The target is a bacterial MoaD/ThiS family protein.

Target sequence: MNDTVDQTVEVKVELFGRARIAADRREVTVVVPNRAGARDVAAALLESCPELEGLAVLEDGSGLLESYTLNLNGTTFIGESPVPIEPGDTLLLFSSQAGG

Starting nanobody, numbered sequentially along the chain: QVQLQESGGGLVQAGGSLRLSCAASGSISIDDFVGWYRQAPGKEREFVAAISGSDITIYADSVKGRFTISRDNAKNTVYLQMNSLKPEDTAVYYCAVDLSSSKIALYWGQGTQVTVSS

Co-folded model of the target and the binder:
């Protein structure tokens, strides 16, 4: 029997590439709505890790730079439309730019 | 000097299978994020599959259910098992490694050609 999370949930965001370098860590825990889109995650990332401003996260926190991709649990790419986020979930933030 | 080398590509009939290997040497480790990307002629390089440092696997929708990524830390090697291959899988496949001790975002191999004929 699971408690219903009010409107927010803690979730781990694993960081790769330039985001990892800028944050100087491989992961960060953020608080997001229990239905979250890329916008919500970007805002939460900026709050927890301001080093990502202007790199993976737009300066105003309104979203991710176009060259970044966000995935939930390895199963769902997160775009503008919110998806359910549950306790224990993992988000993965990595560059979609492959070069060339 | 190549420190990240893909192999296992080749020509295969539709419906067939191939296993790609990405072997790392020197200062490159496959303990962290490793991804496979592919580039078909005239197209941009696109994401195929990845395995994170926490062993979470990620697959592009176009390959999910057909491709499996795995790693062998003892051999410092990542594999991409490709089953049920289709002509649209034809591309040069690259592995990319996120080196946690490096200021380089991703380190890339030289690529291996996969050609799937109908």
């Amino acid at each position: 029997m699971n408690d219903t999370v009010d409107q927010t949930v803690e979730v781990k965001v694993e960081l790769f590439g330039r985001a990892r370098i800028a944050a100087d860590r491989r992961e960060v825990t953020v608080v997001v709505p229990n239905r979250a889109g890329a916008r919500d995650v970007a805002a939460a990332l900026l709050e927890s890790c301001p080093e990502l401003e202007g790199l993976a996260v737009l300066e105003d926190g309104s979203g991710l730079l176009e060259s970044y991709t966000l995935n939930l649990n390895g199963t769902t790419f997160i775009g503008e439309s919110p998806v359910p986020i549950e306790p224990g979930d993992t988000l993965l933030l990595f560059s979609s730019q492959a070069g060339g | 000097q190549v420190q990240l080398q893909e192999s296992g590509g080749g020509l295969v009939q539709a419906g067939g299978s191939l296993r790609l290997s990405c072997a790392a040497s020197g200062s490159i480790s496959i303990d962290d994020f490793v991804g496979w990307y592919r580039q078909a002629p005239g197209k941009e390089r696109e994401f195929v599959a990845a395995i994170s440092g926490s062993d979470i696997t990620i697959y592009a929708d176009s390959v999910k259910g057909r491709f499996t990524i795995s790693r062998d830390n003892a051999k410092n090697t990542v594999y991409l098992q490709m089953n049920s291959l289709k002509p649209e899988d034809t591309a040069v496949y690259y592995c990319a490694v996120d080196l946690s001790s490096s200021k380089i975002a991703l380190y890339w191999g030289q690529g291996t050609q996969v050609t799937v004929s109908s």

All structures and binding effects described here are computed, and none has been measured.

## Trial 1: Positions 52, 54, 98 and 100

The binder's CDR2 changes serine 52 to glycine and serine 54 to alanine, and its CDR3 changes aspartate 98 to proline and serine 100 to phenylalanine. Ser52 rests on target Phe16, and Ser54 hydrogen-bonds to target Glu14. Asp98 contacts the target's Phe16, the Gly17 backbone and, through a salt bridge, Arg20, which also bonds to the binder backbone at Ser100.

The set is predicted to be very harmful, and the starting design remains the running best. No reliable complex emerges. Losing the aspartate's charge is one plausible cause.

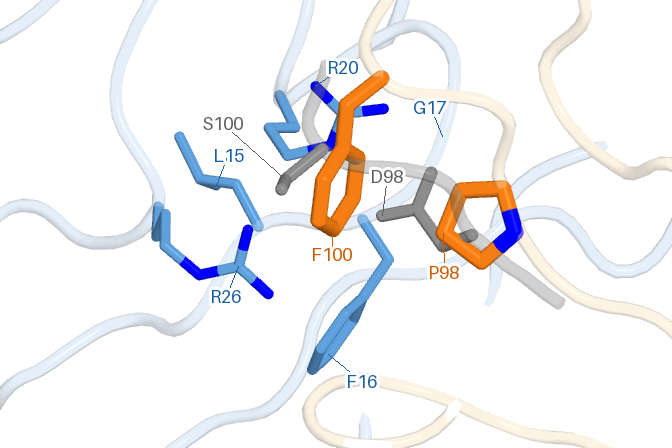
Aspartate 98 to proline and serine 100 to phenylalanine, overlaid on the earlier pose near target Phe16, Gly17 and Arg20, with old side chains gray, new ones orange and target residues blue. Throughout, dashed lines are the polar contacts of just the one model drawn; the description keeps to bonds found in a majority of the models.

## Trial 2: Positions 59 and 106

The edits are tyrosine 59 to leucine in CDR2 and leucine 106 to phenylalanine in CDR3. Tyr59 grazes target Gly74 and Phe77, while Leu106 has no lasting contact.

The pair is predicted to be helpful and is carried forward. Leu59 only brushes target Phe77, but Phe106 lies against target Gly17. Glycine leaves its backbone exposed for a flat ring to cover, which may explain the gain, although neither edit is tested alone.

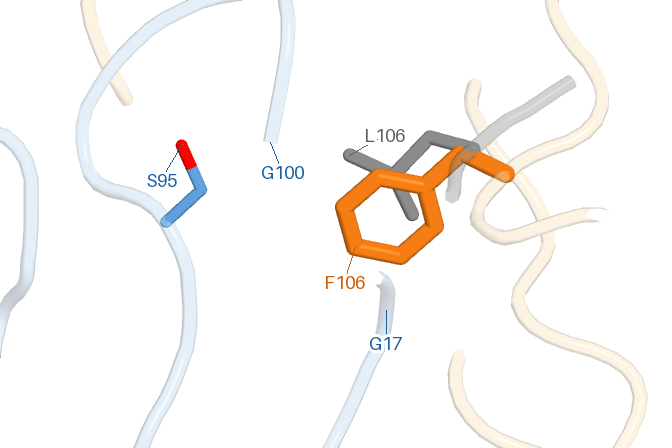
Leucine 106 to phenylalanine, with target Gly17, Ser95 and Gly100.

## Trial 3: Positions 33, 58, 100 and 105

This trial changes phenylalanine 33 to lysine in CDR1, isoleucine 58 to tyrosine in CDR2, serine 100 to isoleucine and alanine 105 to serine. On the target, Phe16 and Phe94 meet the binder's Phe33; Asn71, Phe77, Leu92 and Phe94 meet its Ile58; Arg20 and Arg26 meet its Ser100; and Gly17 and Arg18 meet its Ala105.

Predicted to be severely harmful, the set is dropped. The binder finds no convincing placement, perhaps because a charge and a hydroxyl are brought to a largely hydrophobic surface.

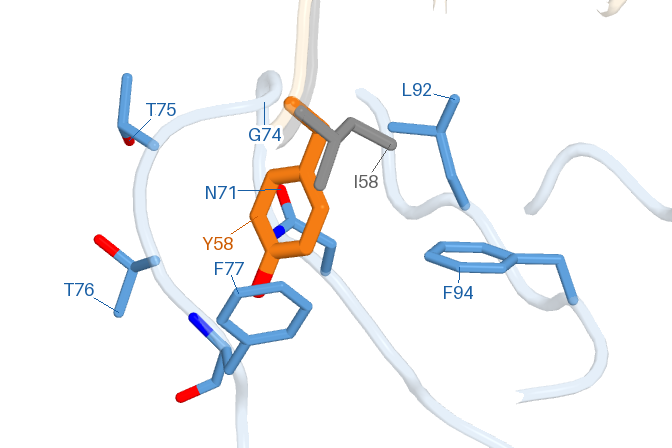
Isoleucine 58 to tyrosine, overlaid on the earlier pose near target Asn71, Phe77, Leu92 and Phe94.

## Trial 4: Positions 58 and 103

The edits are isoleucine 58 to leucine and, in CDR3, lysine 103 to tyrosine. Ile58 sits among target Asn71, Phe77, Leu92 and Phe94, while Lys103 skims target Ile21.

Together they are predicted to be harmful and are not kept. Tyr103 is just as peripheral as the lysine, and Leu58 loses its packing with target Phe77 and Leu92. Leucine branches farther from the backbone than isoleucine, so it may fit this patch less well despite its equal size.

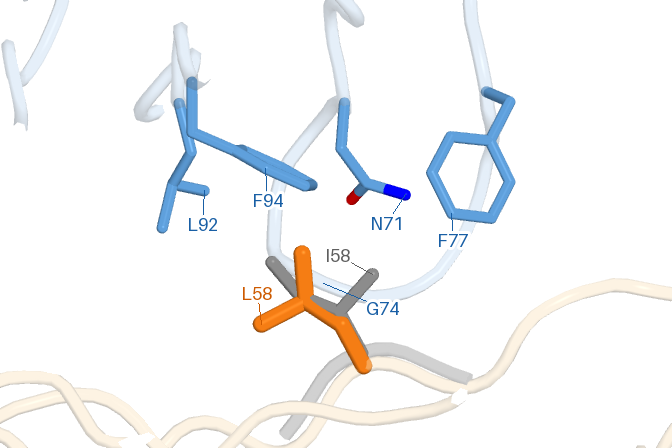
Isoleucine 58 to leucine, with target Asn71, Phe77, Leu92 and Phe94.

## Trial 5: Positions 32, 98, 102 and 103

Here the binder takes aspartate 32 to leucine in CDR1, with aspartate 98 to phenylalanine, serine 102 to glycine and lysine 103 to tryptophan in CDR3. Asp32 and Lys103 lightly touch target Arg26 and Ile21, respectively. Asp98 engages target Phe16, Gly17 and Arg20, and the Ser102 backbone bonds to that same arginine.

The combination is predicted to be very harmful and is discarded. It yields no dependable pose. Removing acidic groups beside the target's arginines probably contributes.

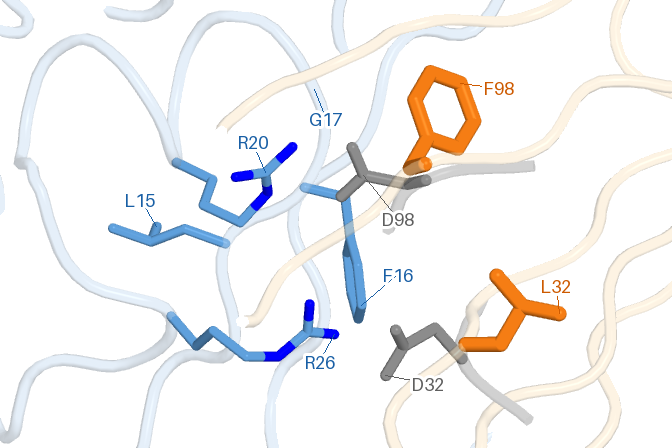
Aspartate 98 to phenylalanine and aspartate 32 to leucine, overlaid on the earlier pose near target Phe16, Arg20 and Arg26.

## Trial 6: Positions 32, 33, 52 and 59

The edits are aspartate 32 to leucine, phenylalanine 33 to tyrosine, serine 52 to proline and leucine 59 to threonine. Phe33 packs against target Phe16 and Phe94. The binder's Asp32, Ser52 and Leu59 only graze target Arg26, Leu92 and Phe77, respectively.

This variant is predicted to be harmful, so the running best stands. Tyr33 keeps both aromatic partners, and Pro52 meets target Phe16 and Leu92. However, the binder's Ile56 leaves target Thr90 and Leu92, and its Asp98 leaves target Phe16. New packing may come at the neighbours' expense.

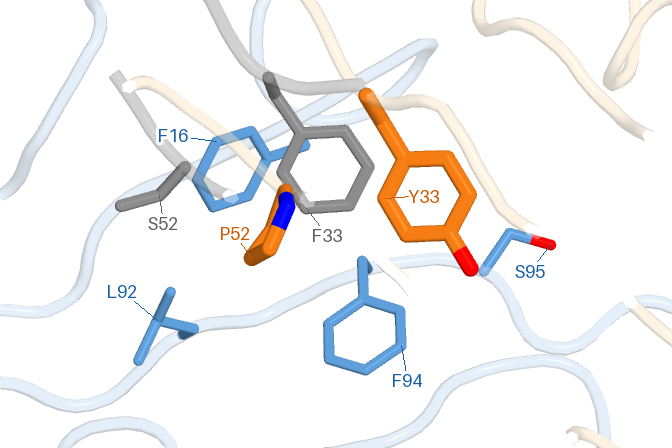
Phenylalanine 33 to tyrosine and serine 52 to proline, with target Phe16, Leu92 and Phe94.

## Trial 7: Position 100

The only edit is serine 100 to alanine. This CDR3 serine lies against target Arg26 and hydrogen-bonds through its backbone to target Arg20.

The edit is predicted to be helpful and joins the running best. Ala100 keeps the backbone bond and gives up the packing. The hydroxyl appears dispensable, and its removal may free target Arg26 for the binder's Asp32 and Asp98, both of which form salt bridges with it in this design.

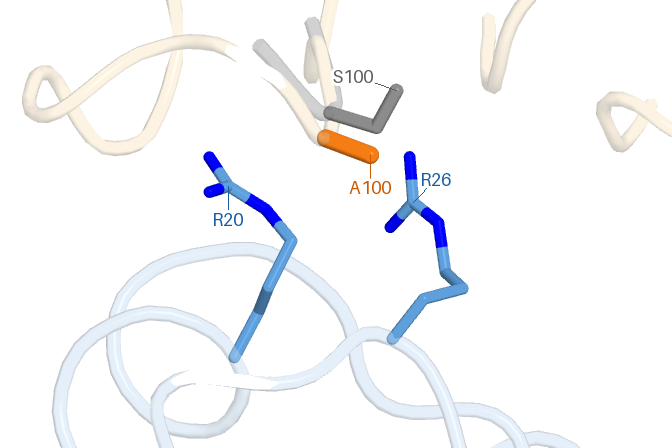
Serine 100 to alanine, with target Arg20 and Arg26.

## Trial 8: Positions 32, 54, 58 and 59

This trial combines aspartate 32 to tyrosine, serine 54 to threonine, isoleucine 58 to proline and leucine 59 to proline. Asp32 pairs with target Arg26, and Ile58 fills the patch around target Phe77 and Phe94. Ser54 and Leu59 brush target Glu14 and Phe77, respectively.

The edits are predicted to be strongly harmful and are rejected. The model cannot place the binder with confidence. Adjacent prolines could distort the CDR2 strand, and a salt bridge is removed as well.

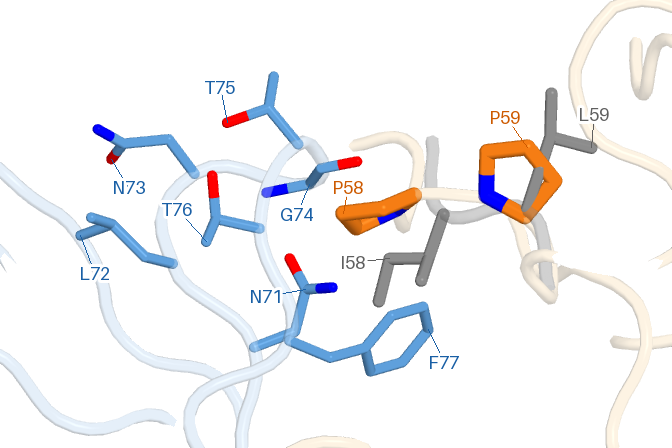
Isoleucine 58 to proline and leucine 59 to proline, overlaid on the earlier pose near target Asn71, Gly74 and Phe77.

## Trial 9: Position 105

The edit is alanine 105 to glycine, removing a CDR3 methyl group that rests on target Gly17 and Arg18.

It is predicted to be very harmful and is not adopted. Gly105 only skims the target. The binder's Phe106 gains target Phe16, but its framework residues Tyr37 and Phe47 lose target Ala98 and Ser96, respectively. In this sequence, the methyl may help set how the whole binder sits.

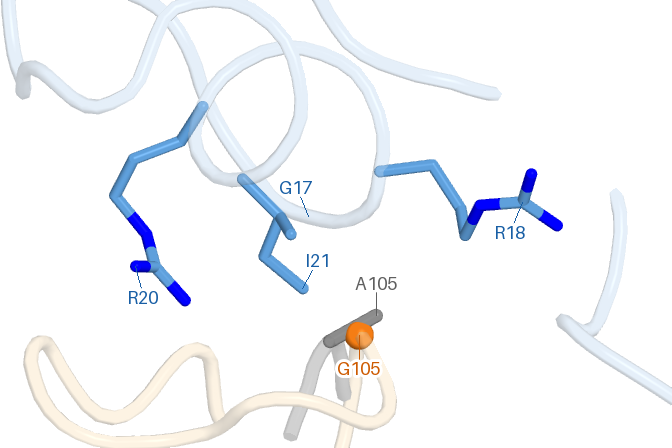
Alanine 105 to glycine, with target Gly17, Arg18 and Ile21.

## Trial 10: Positions 33, 56, 59 and 99

The edits are phenylalanine 33 to isoleucine, isoleucine 56 to phenylalanine, leucine 59 to tyrosine and leucine 99 to isoleucine. Phe33 contacts target Phe16 and Phe94, and CDR2's Ile56 covers target Thr90 and Leu92. Leu59 grazes target Phe77, while the Leu99 backbone bonds to target Arg20.

The set is predicted to be harmful and is set aside. Phe56 additionally reaches target Asn73, and CDR2 gains hydrogen bonds to target Glu14. But Ile33 misses target Phe94, and the binder's Asp98 loses target Phe16 and Arg26, losses that may outweigh the gains.

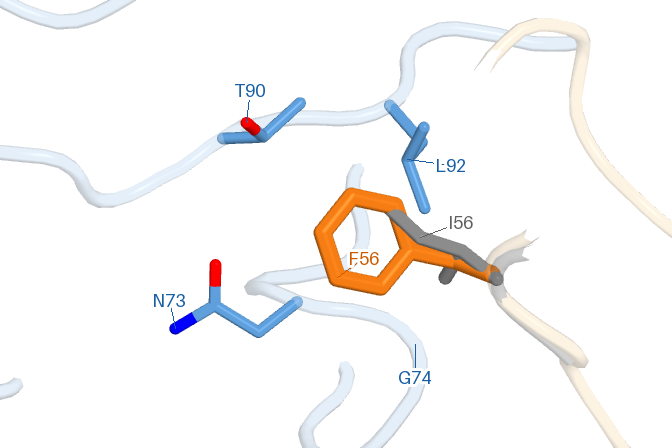
Isoleucine 56 to phenylalanine, with target Asn73, Thr90 and Leu92.

## Trial 11: Position 102

Changing serine 102 to threonine adds a methyl group to a CDR3 residue whose backbone bonds to target Arg20.

The addition is predicted to be harmful, and serine stays. Thr102 makes the same bond, so the contacts do not explain the result.

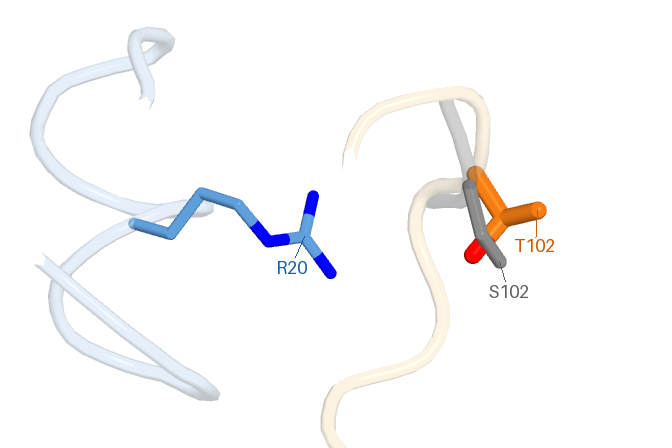
Serine 102 to threonine, with target Arg20.

## Trial 12: Position 102 again

The edit is serine 102 to glutamate, at the same backbone contact with target Arg20.

This too is predicted to be harmful and is dropped. Glu102 keeps the backbone bond but forms no salt bridge. The binder's Asp98 loses target Arg26, and its Tyr37 loses target Ala98. Taken with the threonine result, this suggests the loop is best shaped by a small serine here.

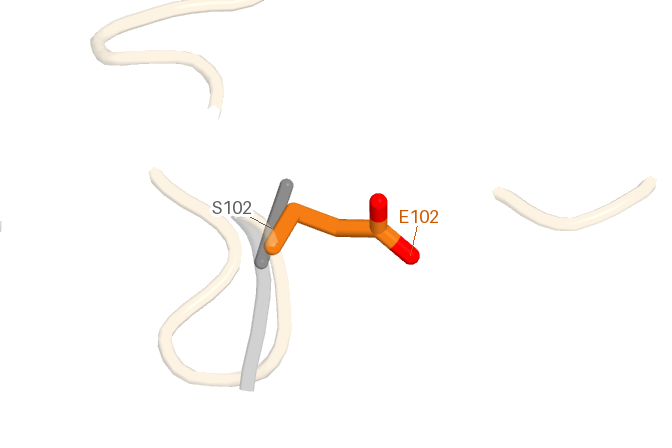
Serine 102 to glutamate, with no target residue near enough to draw.

## Trial 13: Positions 33, 58, 100 and 104

The binder receives phenylalanine 33 to leucine, isoleucine 58 to phenylalanine, alanine 100 to tyrosine and isoleucine 104 to glutamine. Phe33 and Ile58 share target Phe94 and extend to target Phe16 and Phe77, respectively. Ala100 and Ile104 offer their backbones to target Arg20.

Predicted to be extremely harmful, the variant is abandoned. No trustworthy complex is found. Rings at binder positions 58 and 100 may be too bulky, though the edits cannot be separated.

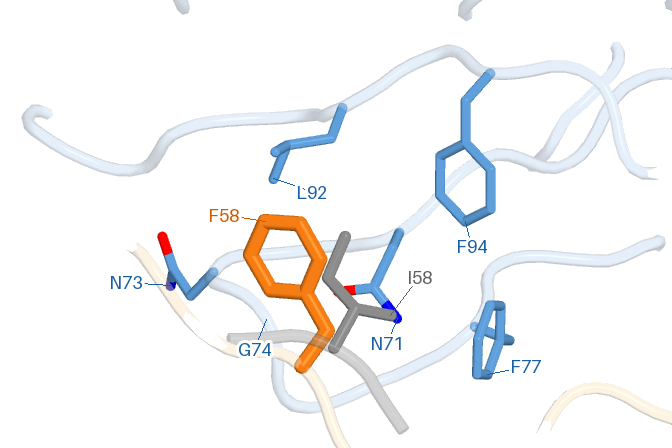
Isoleucine 58 to phenylalanine, overlaid on the earlier pose near target Phe77, Leu92 and Phe94.

## Trial 14: Positions 57, 58, 100 and 105

The edits are threonine 57 to arginine, isoleucine 58 to leucine, alanine 100 to serine and alanine 105 to valine. Thr57 brushes target Gly74, next to Ile58 on its hydrophobic patch. Ala100 bonds to target Arg20, and Ala105 contacts target Gly17 and Arg18.

The group is predicted to be harmful and is not retained. Val105 adds target Ile21, and CDR2 bonds to target Glu14, but Leu58 again misses target Leu92. Ser100 trades the target's Arg20 for Arg26, and undoing the earlier alanine edit probably accounts for some of the decline.

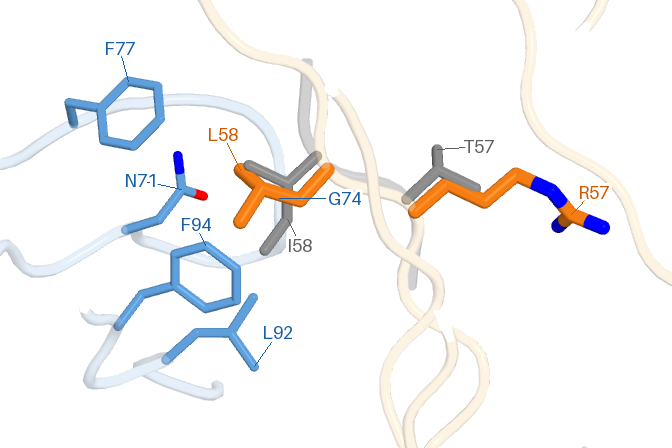
Isoleucine 58 to leucine and threonine 57 to arginine, with target Gly74, Phe77 and Leu92.

## Trial 15: Position 52

The single edit is serine 52 to threonine. In the running best, this CDR2 serine makes only faint contact with target Glu14 and Leu92.

The change is predicted to be helpful and is kept. Thr52 packs against target Phe16. Its extra methyl likely supplies nonpolar surface for the ring while preserving the hydroxyl.

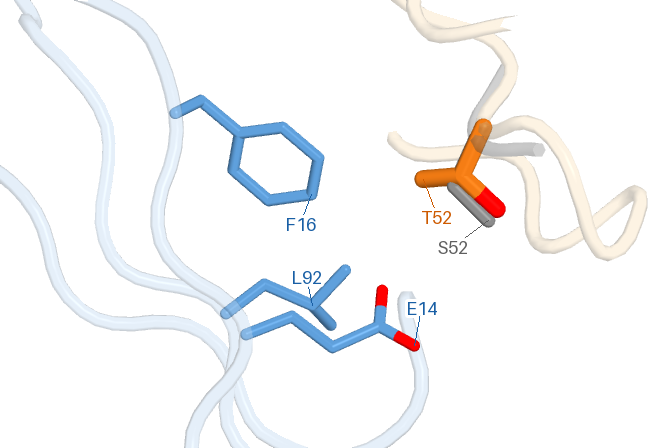
Serine 52 to threonine, with target Glu14, Phe16 and Leu92.

## Trial 16: Position 105 again

The edit alanine 105 to glycine returns, now alongside Thr52. The alanine still sits on target Gly17 and Arg18.

It is predicted to be harmful, though less so than before, and alanine remains. Gly105 makes only glancing contact, the binder's Phe47 loses packing with target Ser96, and its Asp98 loses the salt bridge to target Arg26. Again the effect seems to spread beyond the missing methyl.

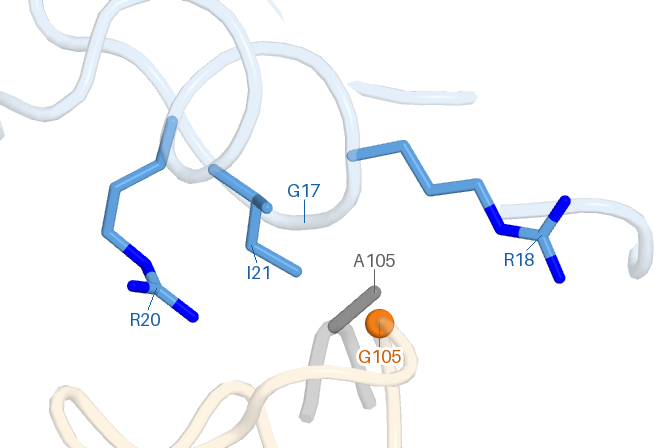
Alanine 105 to glycine, with target Gly17, Arg18 and Arg20.

## Trial 17: Position 104

Changing isoleucine 104 to valine shortens a CDR3 residue that bonds to target Arg20 through its backbone.

The edit is predicted to be harmless but brings no gain, so the running best is unchanged. Val104 keeps the bond, although the binder's Phe47 slips off target Phe77. The deleted carbon apparently matters little.

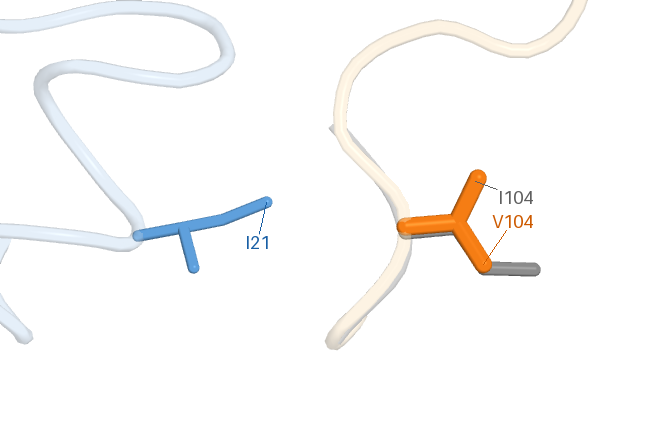
Isoleucine 104 to valine, with target Ile21.

## Trial 18: Positions 33, 59, 99 and 105

The edits are phenylalanine 33 to methionine, leucine 59 to methionine, leucine 99 to glutamine and alanine 105 to tyrosine. Phe33 now rests on target Phe16, and Leu59 grazes target Phe77. The Leu99 backbone bonds to target Arg20, while Ala105 meets target Gly17 and Arg18.

The combination is predicted to be very harmful and is discarded. Met33 adds target Phe94 and Tyr105 adds target Ile21, yet the binder's Phe47 loses target Phe77 and its Asp98 loses target Arg26. Similar losses occur in milder outcomes, so the contacts leave the size of this one unexplained.

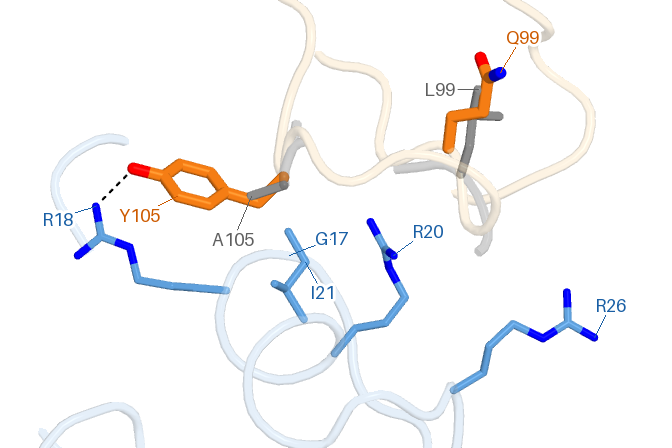
Alanine 105 to tyrosine and leucine 99 to glutamine, with target Gly17, Arg18, Arg20 and Ile21.

## Trial 19: Positions 30, 31, 104 and 105

In CDR1 the edits are isoleucine 30 to serine and aspartate 31 to isoleucine, at positions with no stable target contact. CDR3 takes isoleucine 104 to valine, where the backbone bonds to target Arg20, and alanine 105 to glycine, beside target Gly17 and Arg18.

Together they are predicted to be helpful and become the running best. Ser30 and Ile31 stay clear of the target, and Val104 and Gly105 merely brush it. The binder's Asp32 and Phe106 both gain target Phe16, while its Ile56 loses target Thr90 and its Asp98 loses target Arg26. The CDR1 edits may reshape their loop enough to offset or accommodate a glycine that is unfavorable alone, but no single edit can be credited.

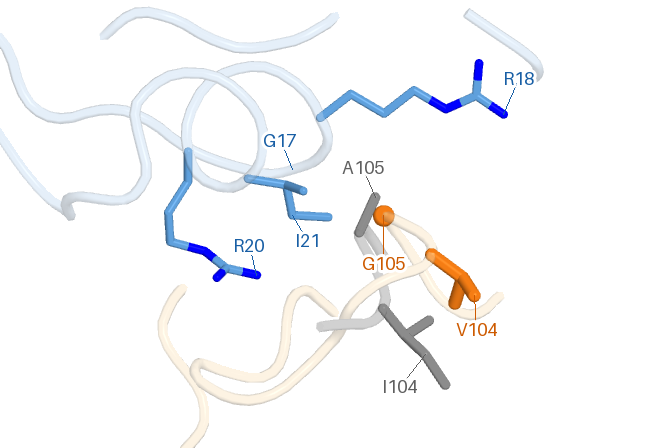
Alanine 105 to glycine and isoleucine 104 to valine, with target Gly17, Arg18, Arg20 and Ile21.

## The resulting design

The best design overall carries the edits from trials 2, 7, 15 and 19. It is predicted to be a large improvement on the start, with a confidently modelled interface.

Its sequence is: QVQLQESGGGLVQAGGSLRLSCAASGSISSIDFVGWYRQAPGKEREFVAAITGSDITILADSVKGRFTISRDNAKNTVYLQMNSLKPEDTAVYYCAVDLASSKVGFYWGQGTQVTVSS

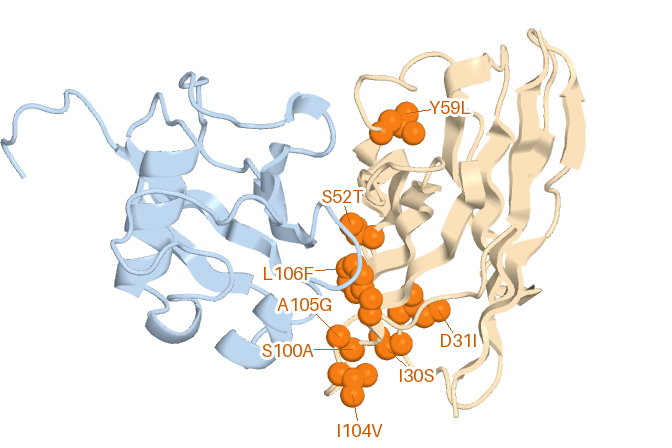
The final complex, with the target pale blue, the binder pale orange and side chains that differ from the start as orange spheres.

## What the target favors

The predictions favor closely fitted nonpolar cover for the target's Phe16, Phe77, Leu92 and Phe94. The binder supplies it with aromatic rings at 33, 47 and 106, isoleucines at 56 and 58, and threonine at 52. Its framework also holds the target's tail, from Ser95 to Ala98, through Tyr37, Glu44, Arg45, Phe47 and Trp108.

For target Arg20 and Arg26, the predictions favor acidic and backbone partners. The binder's Asp32 pairs with both, its Asp98 pairs with target Arg20, and the backbone at 99 and 100 adds hydrogen bonds to that arginine. Small CDR3 residues fare best nearby: alanine at 100, serine at 102, and alanine at 105, with glycine there favored only alongside the accompanying edits at 30, 31 and 104.

The predictions argue against enlarging Ser102 or making the glycine 105 edit alone. Every variant that replaces the binder's Asp32, Phe33, Ile58 or Asp98 also fares worse, though always with other edits present. Extra contacts offer no guarantee, since several variants gain them while losing established ones elsewhere.